Biochemist: The target is a DUF1048 domain-containing protein: MTAKWIEAITGSLEQKKQYRQDMARIAALPPAYREAATAVNRYLTYSSGFTDGETLARMVTDHADLWERAALDGTPVRDVVGEDPVAFAEDFARAYAGKEWIDKERARLRAAIDDASRRDGAS

The starting binder is a nanobody, numbered sequentially along its chain: DVQLVESGGGLVQPGGSLRLSCAASGFTFSSKIMGWFRQAPGKEREFIGAIYPGGSNTFYAVSVKGRFTISRDNSKNTLYLQMNSLRPEDTAVYYCAAYKGYGLFSPEAYEYWGQGTLVTVSS

Predicted complex (target, then binder):
Amino acid sequence: MTAKWIEAITGSLEQKKQYRQDMARIAALPPAYREAATAVNRYLTYSSGFTDGETLARMVTDHADLWERAALDGTPVRDVVGEDPVAFAEDFARAYAGKEWIDKERARLRAAIDDASRRDGAS
Amino acid sequence: DVQLVESGGGLVQPGGSLRLSCAASGFTFSSKIMGWFRQAPGKEREFIGAIYPGGSNTFYAVSVKGRFTISRDNSKNTLYLQMNSLRPEDTAVYYCAAYKGYGLFSPEAYEYWGQGTLVTVSS
């Protein structure tokens, strides 16, 4: 599923192109793999909370790579995701919530409170 | 400084088993996808397998699937490779590596590398 908000947060032309190429890779998979990869990709993109297009693009590319490899090797869908596909997807997404990302969010929060505090004290 | 240090390599007879370890320091090991690669003389570095941060998602090259098991202990910052039913064609230098992005199965997608540990399978 290609949501409008995903295209909005993938700001660079190159990131949008990469995302569309990776969706086409998923669409070309054999039916069982295509259905699984599509469902997992939807969960990843709607639940992950990514704040930048580079991280999203990297995750989606790696996700497409994984399913293409599984299809090529004949690895059954259940063996790829295990018994709990939500646990699979969340473990997958955790690899892309790196220290740099959380440090950026921490800095954003600190700055926002500093700004609010300055406005509060202006009277 | 980032360090990855492999150990446990050695000489083993065909059909034997060997357990490799990779001690990590200088980065947040528990948030990284980790991989094992090997390089036989005169060949390019070959992907063996990878493990996601939670430890439940693992992926293997077809050549080692069912014989090798990747595991990790995030409390000890250590990655493991259990190798069973070893064959002469498994002879190689084995490397652990920390994933960066864009191509889980490609050596170019890994940013930190160990020095390697030699595994020789010979009668």

Structural biologist: Every structure and binding effect here comes from a prediction model, not from measurement.

Biochemist: True or false: F105L, in the binder's CDR3, weakens predicted binding.

Structural biologist: True, it is predicted to weaken. Leucine keeps the position hydrophobic but gives up the aromatic ring. Neither design is placed reliably on the target, so contacts cannot explain the loss.

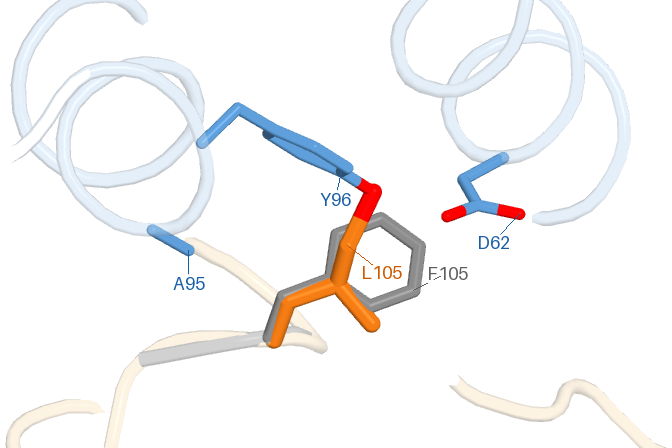
F105L near target D62, A95 and Y96, with the old binder overlaid on the new pose, the old side chain gray, the new one orange and target residues blue. Throughout, dashed lines are the polar contacts of just the one model drawn; the discussion ignores those that don't recur across predictions.

Biochemist: Is the S31D variant, in CDR1, an upgrade or a downgrade?

Structural biologist: Neither; the prediction is a sideways move. A small hydroxyl side chain becomes a negatively charged one, and the binding geometry stays uncertain. Serine is retained.

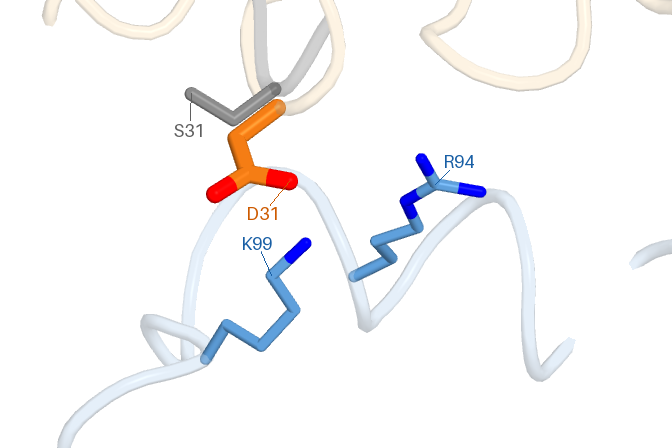
S31D with target R94 and K99.

Biochemist: Rate F105K: helps, hurts, or neutral?

Structural biologist: It hurts predicted binding. A flexible, positive side chain replaces the ring. Since uncharged leucine also does worse, charge is probably not the whole reason, though there are no dependable contacts to consult.

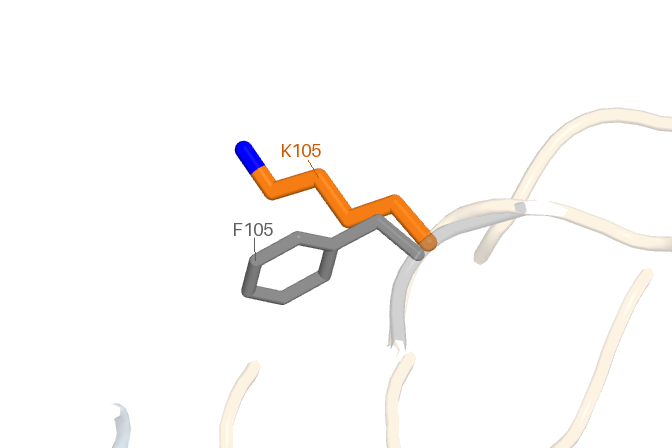
F105K, with the old binder overlaid on the new pose and no target residue near enough to draw.

Biochemist: Predict the consequence of F105G for target engagement.

Structural biologist: Probably weaker engagement. Glycine removes the side chain and loosens the backbone. The pose is still unresolved, but losses with such different replacements suggest that phenylalanine itself is useful.

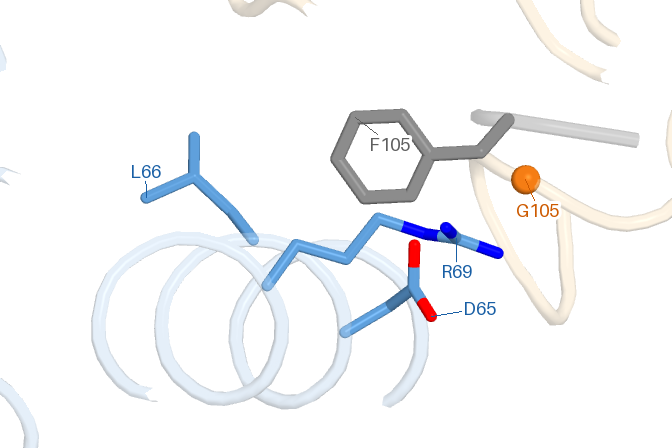
F105G with target D65, L66 and R69.

Biochemist: True or false: Y52R, in CDR2, is expected to make a weaker binder.

Structural biologist: True, modelled binding weakens. Arginine puts a long, charged side chain where an aromatic ring was. The position may prefer the ring, but neither pose is certain enough to identify a partner.

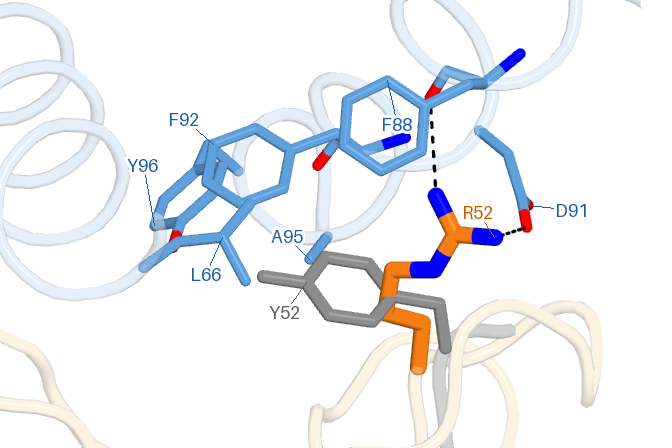
Y52R with target L66, F88, D91 and F92.

Biochemist: Is K100W, in CDR3, an upgrade or a downgrade?

Structural biologist: A predicted downgrade. Tryptophan removes a positive charge and adds rigid bulk. Without a trustworthy pose, I cannot say which matters.

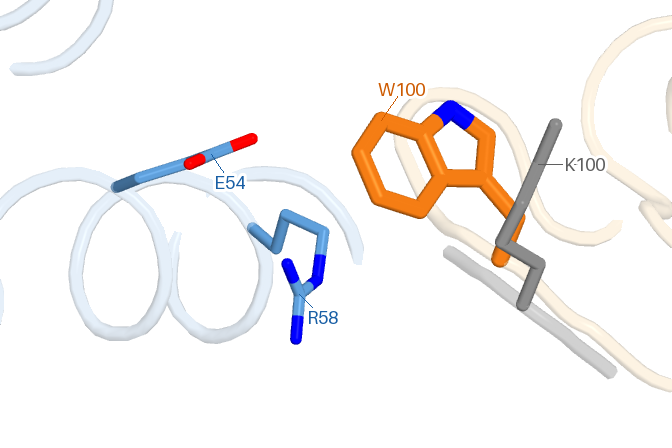
K100W with target E54 and R58.

Biochemist: Does G103A, in the same loop, help, hurt, or make no difference?

Structural biologist: It hurts, by the prediction. The added methyl group could crowd a neighbor or restrict a turn that glycine allows, although the placement is too uncertain to tell.

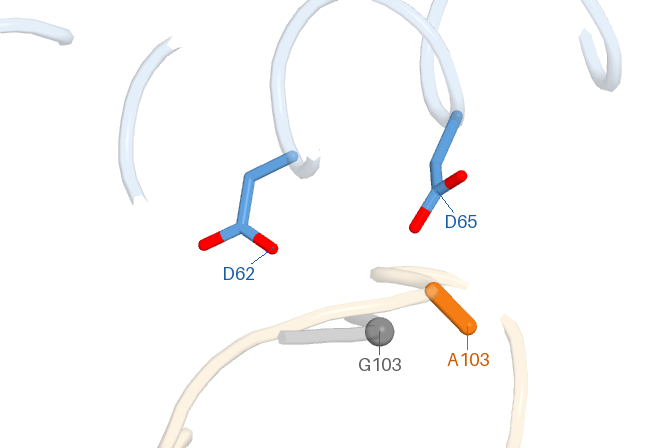
G103A with target D62 and D65.

Biochemist: What do you predict for target engagement with T28Q, in CDR1?

Structural biologist: Probably no change. Glutamine is longer than threonine and still polar, and the binder remains without a well-defined position on the target. The starting design is still the current lead.

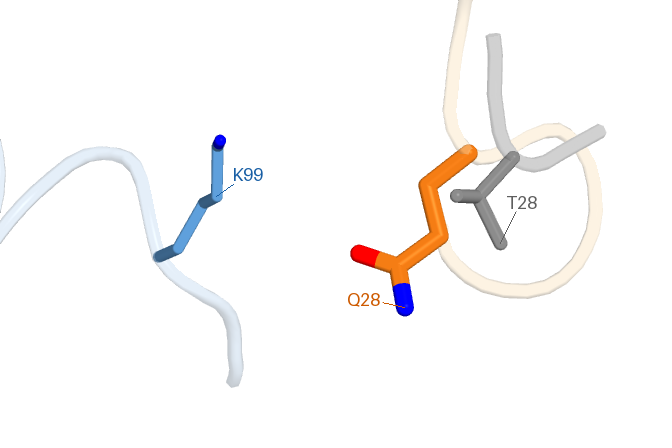
T28Q with target K99.

Biochemist: True or false: Y52F weakens predicted binding.

Structural biologist: False, it is predicted to bind more strongly, and this variant becomes the current lead. The substitution removes only tyrosine's hydroxyl. A credible pose now emerges, with binder F52 resting against target F92. I infer that this hydrophobic spot prefers a plain ring to one bearing a polar group, which also fits the loss with arginine.

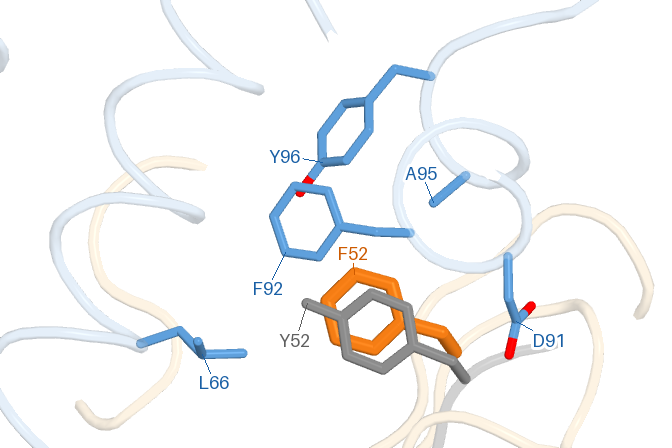
Y52F with target L66, D91, F92, A95 and Y96.

Biochemist: On that background, is Y99K in the binder's CDR3 an upgrade or a downgrade?

Structural biologist: A large predicted upgrade. Tyrosine lies against target D62 and hydrogen-bonds to it, whereas lysine forms a salt bridge with it. That charge pairing apparently outweighs having the positive target R58 nearby. Binder L104 also gains a backbone hydrogen bond to target D65 and contact with target L66, so the loop may sit better overall. The current lead now carries Y52F and Y99K.

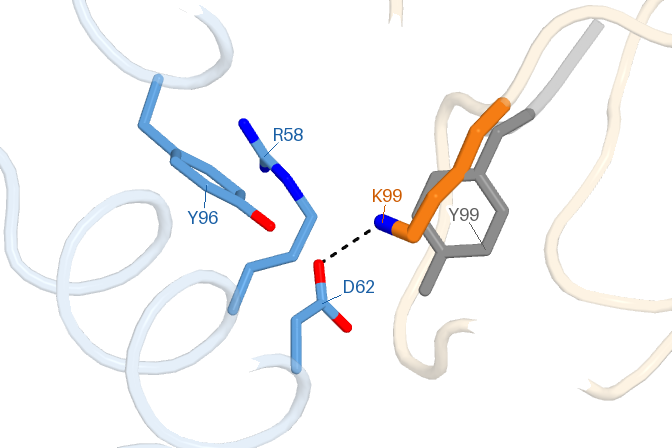
Y99K with target R58, D62 and Y96.

Biochemist: Rate F105V: helps, hurts, or neutral?

Structural biologist: It hurts modelled binding, so phenylalanine stays. Its ring lies across target D65, L66 and R69, while the shorter valine only grazes D65 and R69. Binder F52 gains contact with target L66, and binder F59 with target R69, without making up the difference. A broad ring seems necessary to cover the leucine and the carbon portions of its charged neighbors, consistent with the earlier leucine, lysine and glycine results.

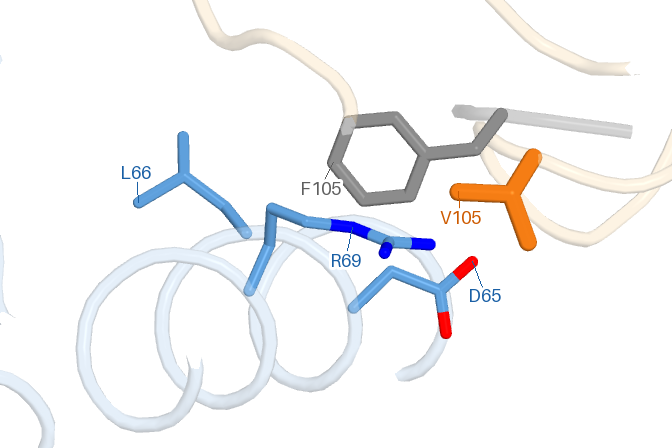
F105V with target D65, L66 and R69.

Biochemist: Predict the consequence of T28I for engagement.

Structural biologist: Probably none, and the current lead keeps threonine. Neither side chain makes a consistent contact with the target. Together with the glutamine result, that suggests this position contributes little to the interface.

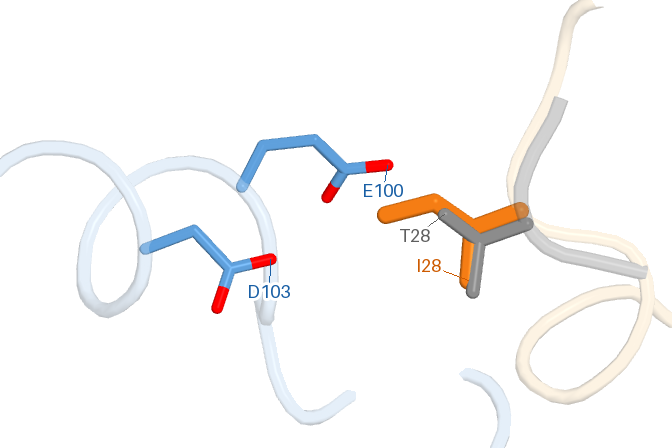
T28I with target E100 and D103.

Biochemist: True or false: L104F, in CDR3, is expected to weaken binding.

Structural biologist: False, predicted binding strengthens, and L104F joins the current lead. Leucine touches target D62, D65 and L66. Phenylalanine keeps only the L66 packing, along with the backbone hydrogen bond to D65, so its own contacts do not explain the gain.

Elsewhere, binder I33, F52 and P53 gain contact with target F92, F88 and D91, respectively. Binder N57 loses its hydrogen bond to the target F88 backbone and its contact with D91. The larger ring may shift the binder into a better fit against the target's aromatic patch.

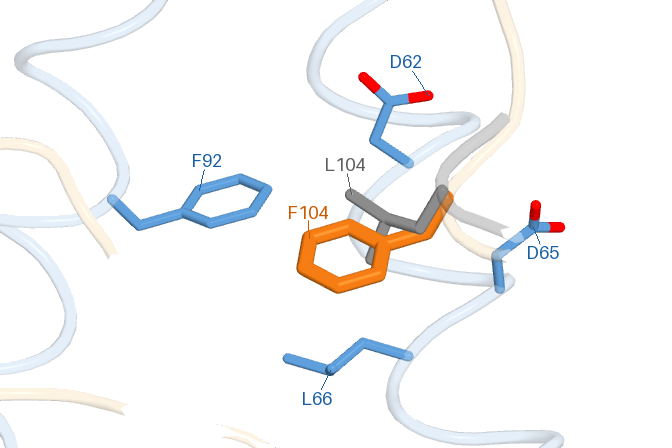
L104F with target D62, D65, L66 and F92.

Biochemist: Is Y102V, also in CDR3, an upgrade or a downgrade?

Structural biologist: A computed downgrade, so it is not carried forward. Tyrosine stretches along target E54, A57, R58 and T61, hydrogen-bonding to both the side chain and backbone of E54. Valine reaches only R58 and T61, and its side chain cannot hydrogen-bond.

Binder F104 gains contact with target D62, but binder K99 loses its packing there. Binder I33 also parts from target F92, and binder K100 loses its backbone hydrogen bond to target R58. Tyrosine's reach and hydroxyl may both help anchor the loop, though this substitution cannot separate them.

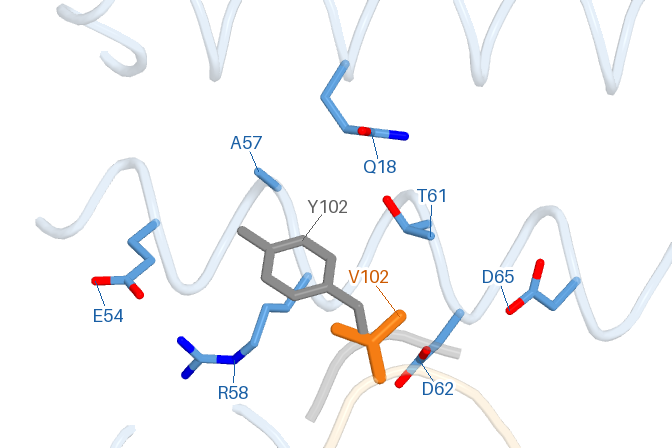
Y102V with target E54, A57, R58 and T61.

Biochemist: How do you rate K99Y in the binder: helpful, harmful, or neutral?

Structural biologist: Very harmful to predicted binding, so lysine stays. Tyrosine still touches target D62, but a hydrogen bond replaces the salt bridge. Binder I33 and P53 lose their contacts with target F92 and D91, respectively, and binder Y102 loses a hydrogen bond to target E54. With a large effect in both directions, the charge pair appears to support the wider interface.

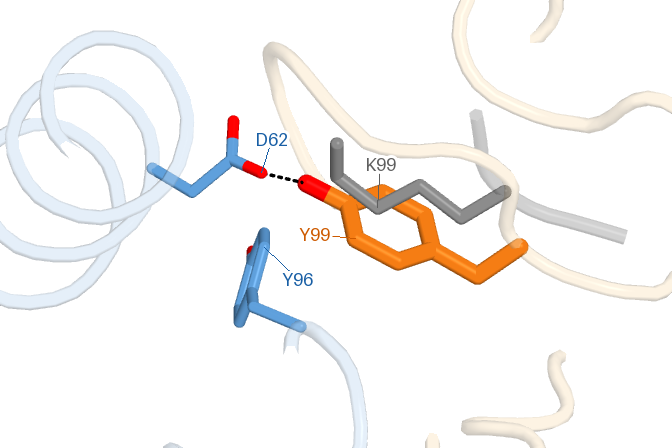
K99Y with target D62 and Y96.

Biochemist: Which design comes out best overall?

Structural biologist: The one carrying Y52F, Y99K and L104F. It is predicted to bind far better than the starting design, and its interface is modelled with confidence.

Its sequence is: DVQLVESGGGLVQPGGSLRLSCAASGFTFSSKIMGWFRQAPGKEREFIGAIFPGGSNTFYAVSVKGRFTISRDNSKNTLYLQMNSLRPEDTAVYYCAAKKGYGFFSPEAYEYWGQGTLVTVSS

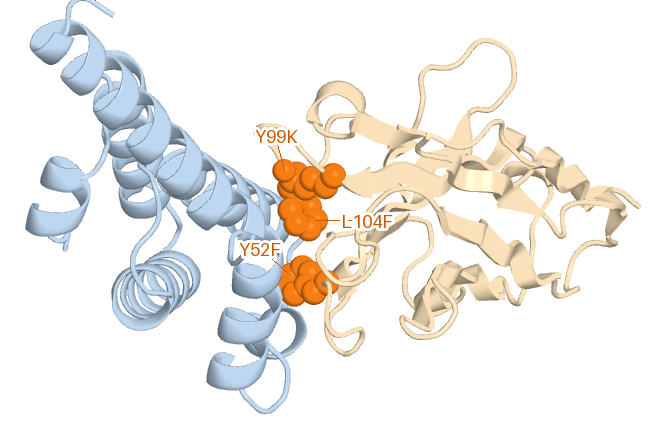
The whole final complex, with the target pale blue, the binder pale orange and the side chains changed by Y52F, Y99K and L104F as orange spheres.

Biochemist: So what does this target want from a binder?

Structural biologist: The predictions favor a CDR3 that combines a charge pair with aromatic packing along the target's helical surface. The clearest preference is for lysine at binder position 99, opposite target D62. Tyrosine at 102 reaches target E54, and phenylalanines at 104 and 105 cover target L66, with the latter extending to D65 and R69. The backbones of binder K100, G103 and F104 add hydrogen bonds to target R58, D62 and D65, respectively.

The target's patch around F88, F92 and A95 favors nonpolar partners, notably phenylalanine at binder position 52. Binder I33 and P53 pack alongside it, and binder F59 meets target L66, R69 and A70, though no substitution tests those positions.

In the binder, the predictions argue against tyrosine at 99, a hydroxyl or positive charge at 52, and losing the rings at 102 or 105. Tryptophan at 100 and alanine at 103 also look unfavorable, although that evidence comes from uncertain poses. The substitutions at 28 and 31 offer no predicted benefit.